Biochemist: How does a binder grip a site made mostly of loops, where aromatic rings and a methionine offer packing but backbone groups call for hydrogen bonds? The target is an archaeal non-heme iron oxygenase ferredoxin subunit, and the design is a 92-residue minibinder.

The target sequence is: MSEFITAGKKEDFEEGKGKLIESNGKKIALYLKDGNFHAFDNECKHMGGPLCDGSLEEENIVCPWHGWKYNIKTGVSPVNADAKVNTYNVKIEDNEVKIEI

The starting design is: SNYFTPERLLRLIERFKTSWKAGNREETVQALRQIARLVRDHPKEALQVFIDEYPDFTLEQLITFFKLNKKKFGEDLAEDADAALKALRKLQ

Predicted structure:
């Protein structure tokens, strides 16, 4: 059974800036881009760099340590074919951002 | 130049990772400066440690590492990062 956890209020998030959401032993990076929220595993598969501290370039999150990239909608790296992070559904309810784990 | 062991560099890398994740800017910068100095003085050996330890690691990624951290930490790191970058570019 899946559950939704509350990540914060919609206004707590700034375009292009990540937040780390920790729940049930999971670390999830959450980004606001062009009015839409995107959530994915926080740990880069390269050296474990925190994707919540990365930068958005087009449709990709770029790890702050060595620049590995992951598509924010699919979690798949466009450069490193075997690299993938999980993505998570996000919904907005009563001005609260919620992530389905 | 200082002596080099893979273990010394790996401990500095772990210090960098831990301090970054803890939000400890001062310790992160100090770890980065020491990493940069080892790369400055032992670029081939340092690069090999990264290649051996991490998947699909390349010279370009180590160059990218110092460029990104120089941008983030500015003058606190710039001199050491630039010296490391100069040494790495001679390997190209």
């Amino acid at each position: 059974m899946s559950e939704f956890i509350t990540a914060g209020k919609k206004e707590d998030f700034e375009e292009g800036k990540g937040k780390l959401i920790e729940s049930n032993g999971k670390k999830i990076a959450l980004y606001l881009k062009d009015g839409n929220f995107h959530a994915f595993d926080n740990e880069c598969k390269h050296m474990g760099g925190p994707l919540c501290d990365g930068s958005l370039e087009e449709e990709n999150i770029v790890c702050p340590w060595h620049g590995w990239k992951y598509n924010i909608k699919t979690g798949v790296s466009p450069v490193n074919a075997d690299a993938k992070v999980n993505t998570y559904n996000v919904k907005i309810e009563d001005n609260e951002v919620k992530i389905e784990i | 130049s200082n002596y080099f062991t893979p273990e010394r560099l790996l401990r500095l890398i772990e210090r960098f990772k831990t301090s970054w994740k803890a939000g400890n800017r001062e310790e992160t910068v100090q770890a980065l400066r020491q990493i940069a100095r080892l790369v400055r003085d032992h670029p081939k050996e340092a690069l090999q440690v990264f290649i051996d330890e991490y998947p699909d690691f390349t010279l370009e990624q180590l160059i990218t590492f110092f460029k990104l951290n120089k941008k983030k930490f500015g003058e606190d790191l710039a001199e050491d990062a630039d010296a490391a970058l100069k040494a790495l570019r001679k390997l190209q």

Structural biologist: Every structure and binding change here is a computational prediction, unconfirmed by measurement. The site includes target loop residues H46, M47, G48, P50, P64, W65 and H66, with D53 in a helix and W68 in a strand. The binder meets it with F16, K17, W20 and K21 in helix 1, F50 in helix 3, loop residues Y54, P55 and F57, and F65 in helix 4.

Biochemist: I only have budget for variants that improve on the reference, the best design so far. Does K17D qualify?

Structural biologist: It doesn't; predicted binding falls sharply. Binder K17 hydrogen-bonds to the backbone of target M47 and lies against M47 and W65. With aspartate, the binder cannot be placed reliably. A short, negative side chain probably supplies neither lysine's reach nor its hydrogen-bond donor.

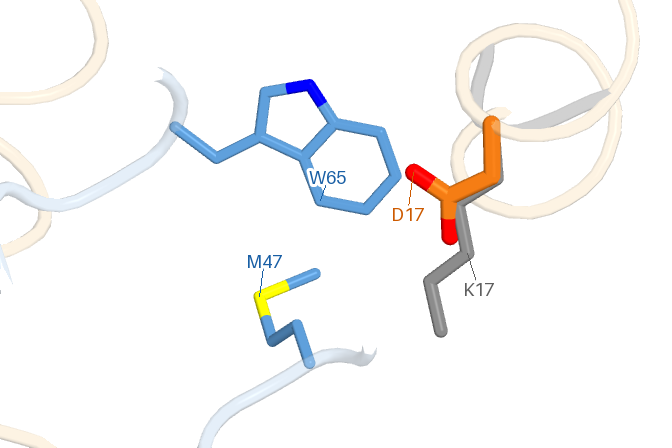
K17D laid onto the earlier pose, with the old side chain gray, the new one orange, and target M47 and W65 blue. These views use one predicted model apiece and draw its polar contacts as dashes; the text follows the consensus of the predictions, so the two can differ.

Biochemist: Is binding enhanced by Q61D?

Structural biologist: Yes, it is predicted to be, and this becomes the reference. In helix 4, Q61 only grazes target H46, H66 and W68, whereas D61 rests against H46 and hydrogen-bonds to W68. The carboxylate plausibly suits the indole NH. Elsewhere, binder D56, F57 and T64 gain packing against target W68, M47 and H66, respectively.

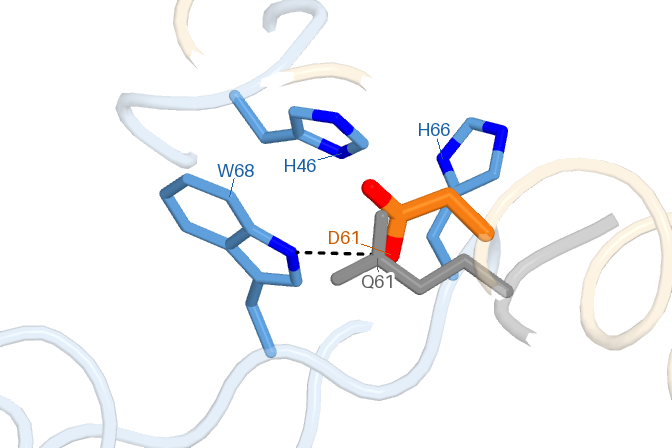
Q61D beside target H46, H66 and W68.

Biochemist: Is K44E likely to hurt the interaction?

Structural biologist: No, the predicted interaction stays about the same, and the mutation is not kept. Neither residue at this helix 3 position makes lasting contact with the target, which may be why reversing the charge matters little.

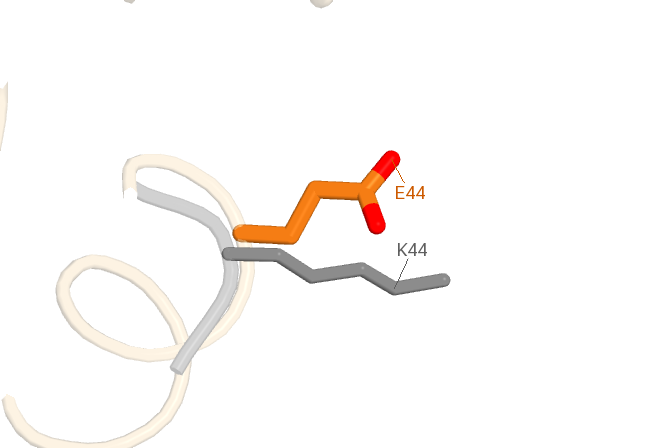
K44E, with no target residue near enough to draw.

Biochemist: Evaluate the effect of L68N on affinity.

Structural biologist: There is no discernible effect on computed affinity, so the reference stands. In helix 4, L68 leans on target H66, while asparagine only brushes P64, W65, H66 and G67. The leucine's packing appears dispensable.

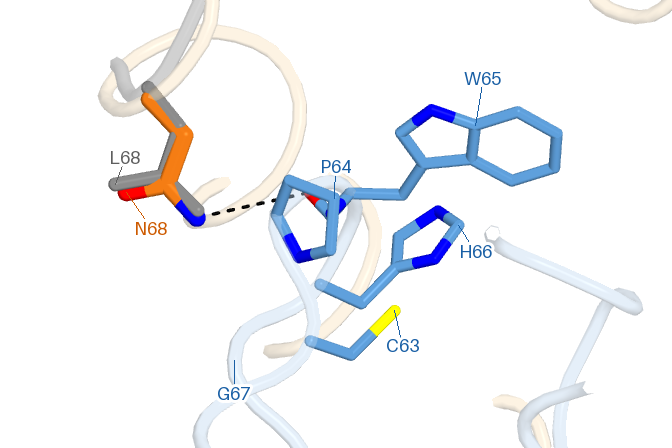
L68N near target P64, W65, H66 and G67.

Biochemist: Does W20I give the target a stronger partner than the reference?

Structural biologist: No, a far weaker one is predicted. Binder W20 lies against target P50, P64 and W65 and hydrogen-bonds to D53. The isoleucine variant has no dependable placement. Isoleucine is hydrophobic too, but lacks the broad ring and NH that probably let tryptophan combine these roles.

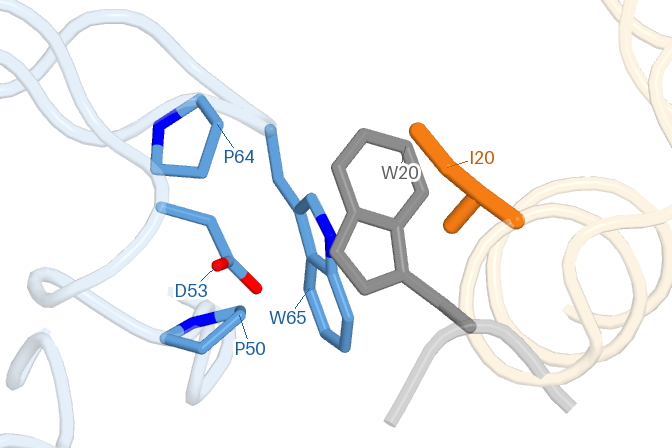
W20I with target P50, D53, P64 and W65.

Biochemist: Does N69Q/A83S qualify for my budget?

Structural biologist: It qualifies; predicted binding goes up, and both mutations join the reference. In helix 4, N69 has no persistent target contact, but Q69 hydrogen-bonds to the backbone of target P64 and W65. The extra methylene plausibly brings the amide within reach. Position 83, in helix 5, makes no stable contact either way, though without separate variants neither mutation can take the credit.

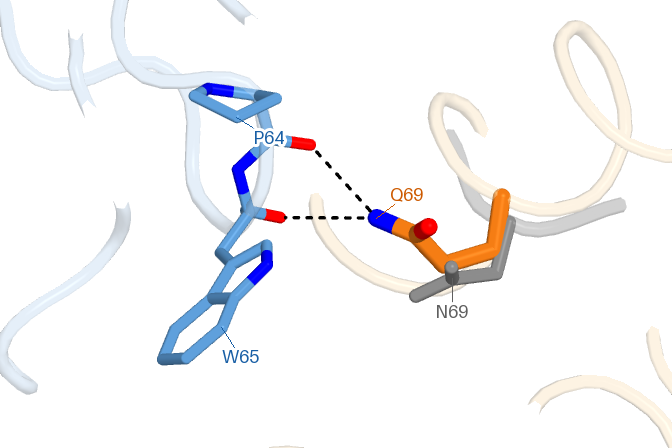
N69Q beside target P64 and W65.

Biochemist: On this reference, is binding enhanced by K44E?

Structural biologist: No, it is essentially unaltered in the prediction, so K44 stays. Position 44 still has no lasting target contact. Binder K21 picks up a hydrogen bond to the backbone of target G48, without evident benefit.

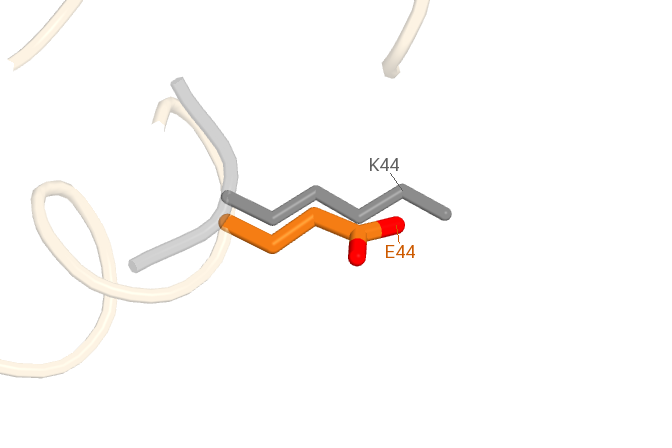
K44E, with no target residue within drawing range.

Biochemist: Is F57S likely to hurt the interaction?

Structural biologist: No, it is predicted to help, and it enters the reference. Loop residue F57 touches target H46, M47 and H66; serine instead hydrogen-bonds to H46. Binder F50 gains packing against H46 and H66, and binder K21 gains the bond to target G48's backbone. Serine may satisfy the histidine while making room for F50, so losing a ring need not mean losing packing.

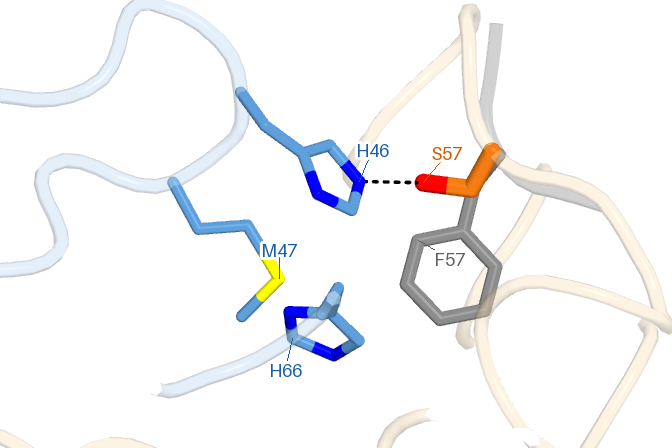
F57S with target H46, M47 and H66.

Biochemist: What does F65Y/Q69M do to affinity?

Structural biologist: Computed affinity shows no discernible change, and the pair is not kept. Binder F65 contacts target W65 and H66, while tyrosine retains only H66. M69 trades glutamine's backbone hydrogen bonds for packing against W65. Gains and losses may offset each other.

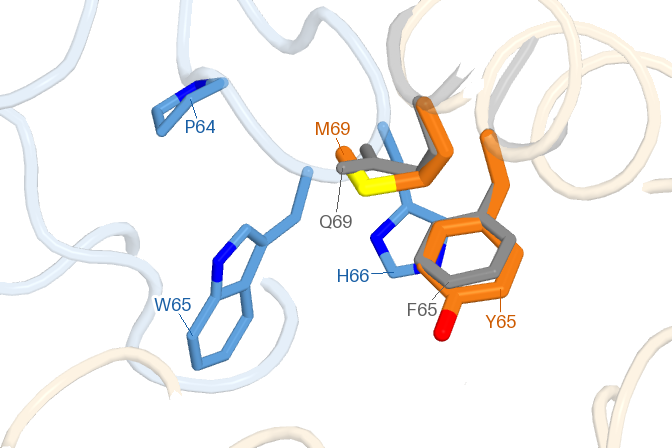
F65Y/Q69M beside target P64, W65 and H66.

Biochemist: Does D56N/Q69F give the target a stronger partner?

Structural biologist: No, a weaker one, by prediction. Binder loop position 56 stays against target W68. F69 meets target W65 but cannot make glutamine's hydrogen bonds. Binder K21 also loses its bond to G48, and binder F65 its contact with W65. The bulky ring may disturb the fit, although D56N could contribute.

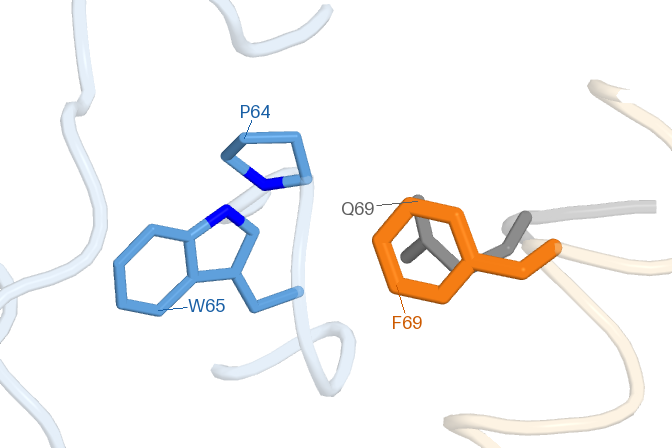
Q69F beside target P64 and W65.

Biochemist: Does F16E earn a place in my budget?

Structural biologist: It doesn't; predicted binding drops steeply. Binder F16 sits against target W65, which glutamate scarcely reaches, and binder F50 loses contact with target H46. A carboxylate is probably a poor substitute for a ring beside the indole's nonpolar surface, since taking a charge out of water is costly.

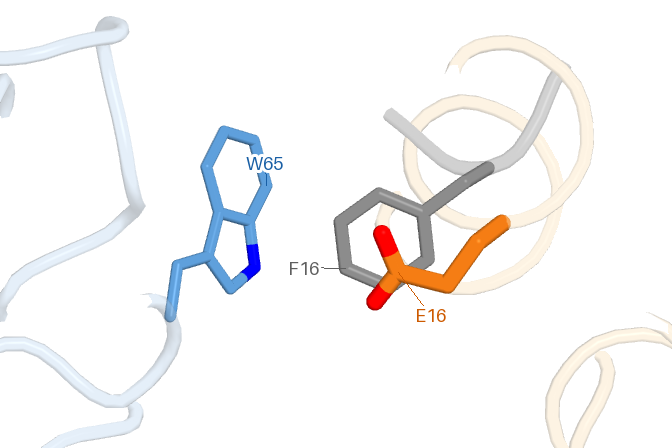
F16E beside target W65.

Biochemist: Is binding enhanced by K17M/Q69Y?

Structural biologist: No, modelled binding is diminished. M17 keeps contact with target W65 but loses the hydrogen bond to M47's backbone. Y69 lies against W65 instead of bonding to the P64 and W65 backbone, and binder F65 loses its W65 contact. Packing seems not to repay the lost bonds here, but the blame cannot be divided between the mutations.

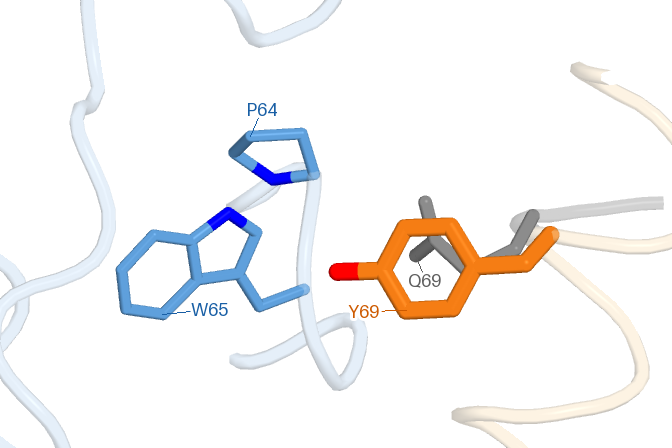
Q69Y beside target P64 and W65.

Biochemist: Is I13M/F16V likely to hurt?

Structural biologist: Yes, it is expected to weaken the interaction. Position 13, in helix 1, only skims target M47 with either residue. V16 loses phenylalanine's contact with target W65, and binder K17 loses its bond to M47's backbone. Valine may be too short, though its effect is not isolated.

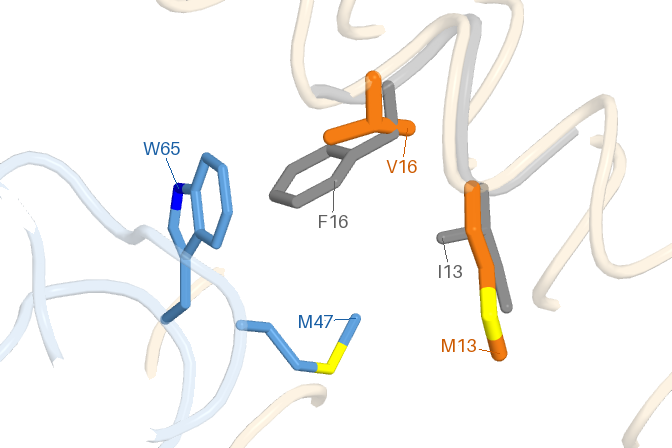
I13M/F16V with target M47 and W65.

Biochemist: Evaluate the effect of D56M on affinity.

Structural biologist: No discernible effect is predicted, so D56 remains. Aspartate and methionine both rest against target W68, suggesting that this loop contact does not depend on charge.

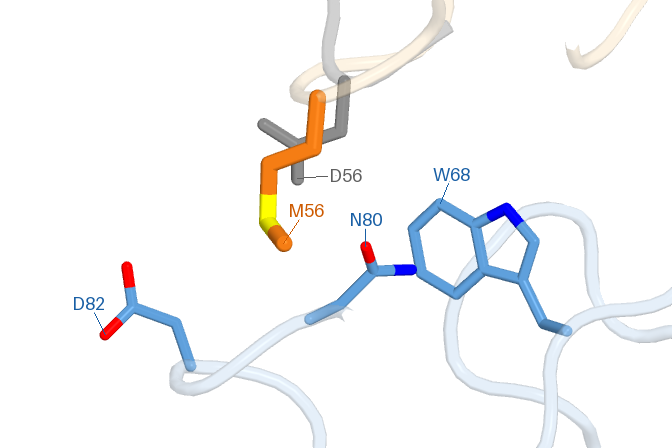
D56M near target W68, N80 and D82.

Biochemist: Does W20I make a stronger partner of the present reference?

Structural biologist: No, a much weaker one in the model. Isoleucine keeps contact with target W65 but gives up P50, P64 and the hydrogen bond to D53. Binder K21 and Q69 also lose their bonds to the backbone of target G48 and W65, respectively. The tryptophan may help hold its neighbors in position.

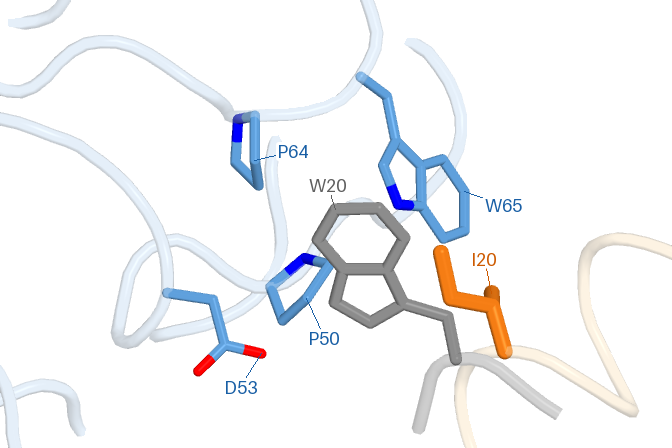
W20I among target P50, D53, P64 and W65.

Biochemist: Would W20H qualify for my budget?

Structural biologist: It wouldn't; computed binding goes down, though less than with isoleucine. Histidine retains packing against target P50 and W65 and hydrogen-bonds to W65, but loses P64 and D53. A smaller aromatic ring apparently does only part of tryptophan's job.

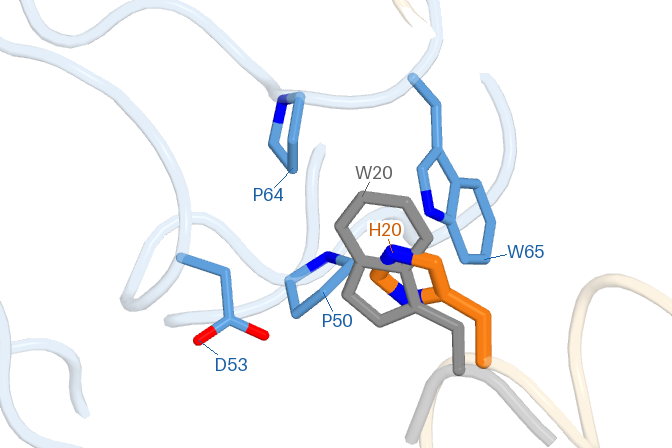
W20H among target P50, D53, P64 and W65.

Biochemist: Is binding enhanced by Y54F/T64S?

Structural biologist: No, predicted binding is essentially unaltered, and the reference holds. Binder loop position 54 contacts target M47 with or without its hydroxyl. In helix 4, S64 replaces threonine's packing against target H66 with a hydrogen bond to that residue's backbone. These conservative changes seem tolerated together.

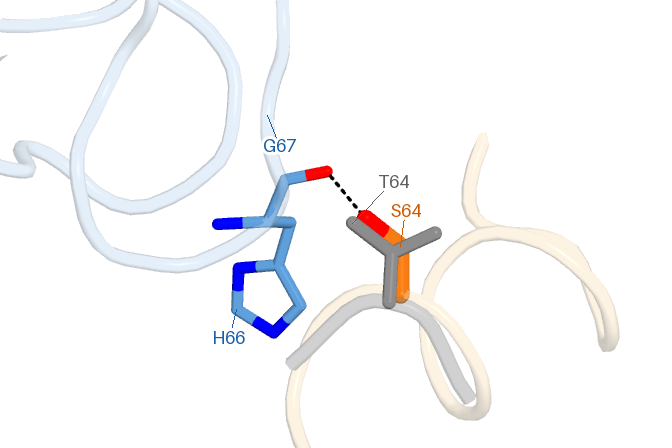
T64S beside target H66 and G67.

Biochemist: Is F65L likely to hurt the interaction?

Structural biologist: No, the modelled interaction stays about the same, and F65 is retained. Leucine touches target W65 and H66 just as phenylalanine does, so hydrophobic bulk seems sufficient here.

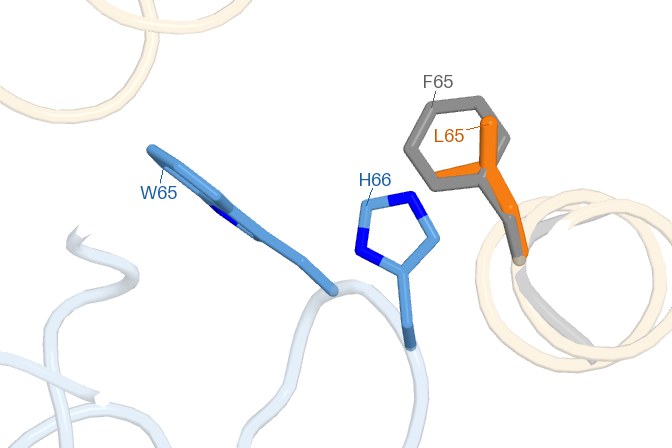
F65L beside target W65 and H66.

Biochemist: What is the effect of F16L on affinity?

Structural biologist: Predicted affinity decreases. Leucine fails to maintain phenylalanine's contact with target W65, and binder W20 loses its packing against target P50. Unlike position 65, this one seems to need the reach or flat face of a ring.

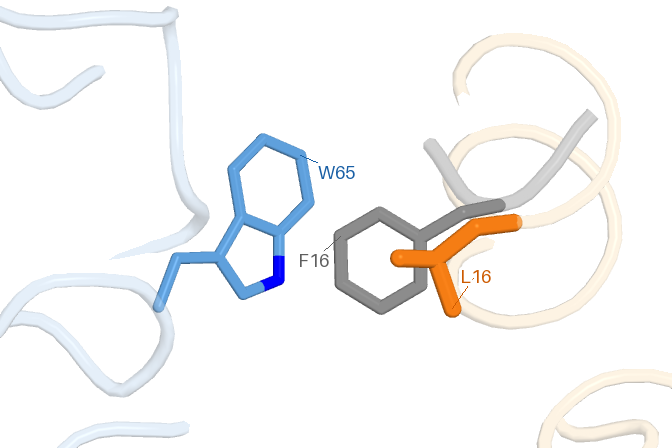
F16L beside target W65.

Biochemist: Which design is best overall?

Structural biologist: The one carrying F57S/Q61D/N69Q/A83S. It is predicted to bind far better than the start, and its interface is modelled with confidence.

Its sequence is: SNYFTPERLLRLIERFKTSWKAGNREETVQALRQIARLVRDHPKEALQVFIDEYPDSTLEDLITFFKLQKKKFGEDLAEDADSALKALRKLQ

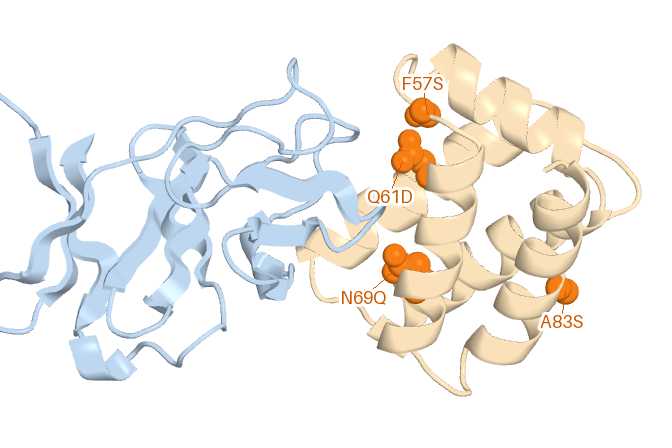
The whole final complex, with the target pale blue, the binder pale orange, and the side chains of F57S/Q61D/N69Q/A83S as orange spheres.

Biochemist: What does this target want from a binder?

Structural biologist: The predictions favor a helix 1 that surrounds target W65. That means phenylalanine at binder position 16, tryptophan at 20 to reach target P50, P64 and D53 as well, and lysines at 17 and 21 donating hydrogen bonds to the M47 and G48 backbone, though K21 itself is never varied.

Around target H46 and W68, they favor short polar side chains, serine at 57 and aspartate at 61, with binder F50 providing nearby packing. Glutamine at 69, favored together with S83, reaches the backbone of target P64 and W65. Binder position 65 accepts phenylalanine or leucine, and 44, 54, 56, 64 and 68 show some latitude.

The predictions argue against acidic residues at 16 or 17 and smaller side chains at 16 or 20, even hydrophobic ones. They also disfavor aromatic rings at 69, more tentatively, since those appear only alongside other mutations.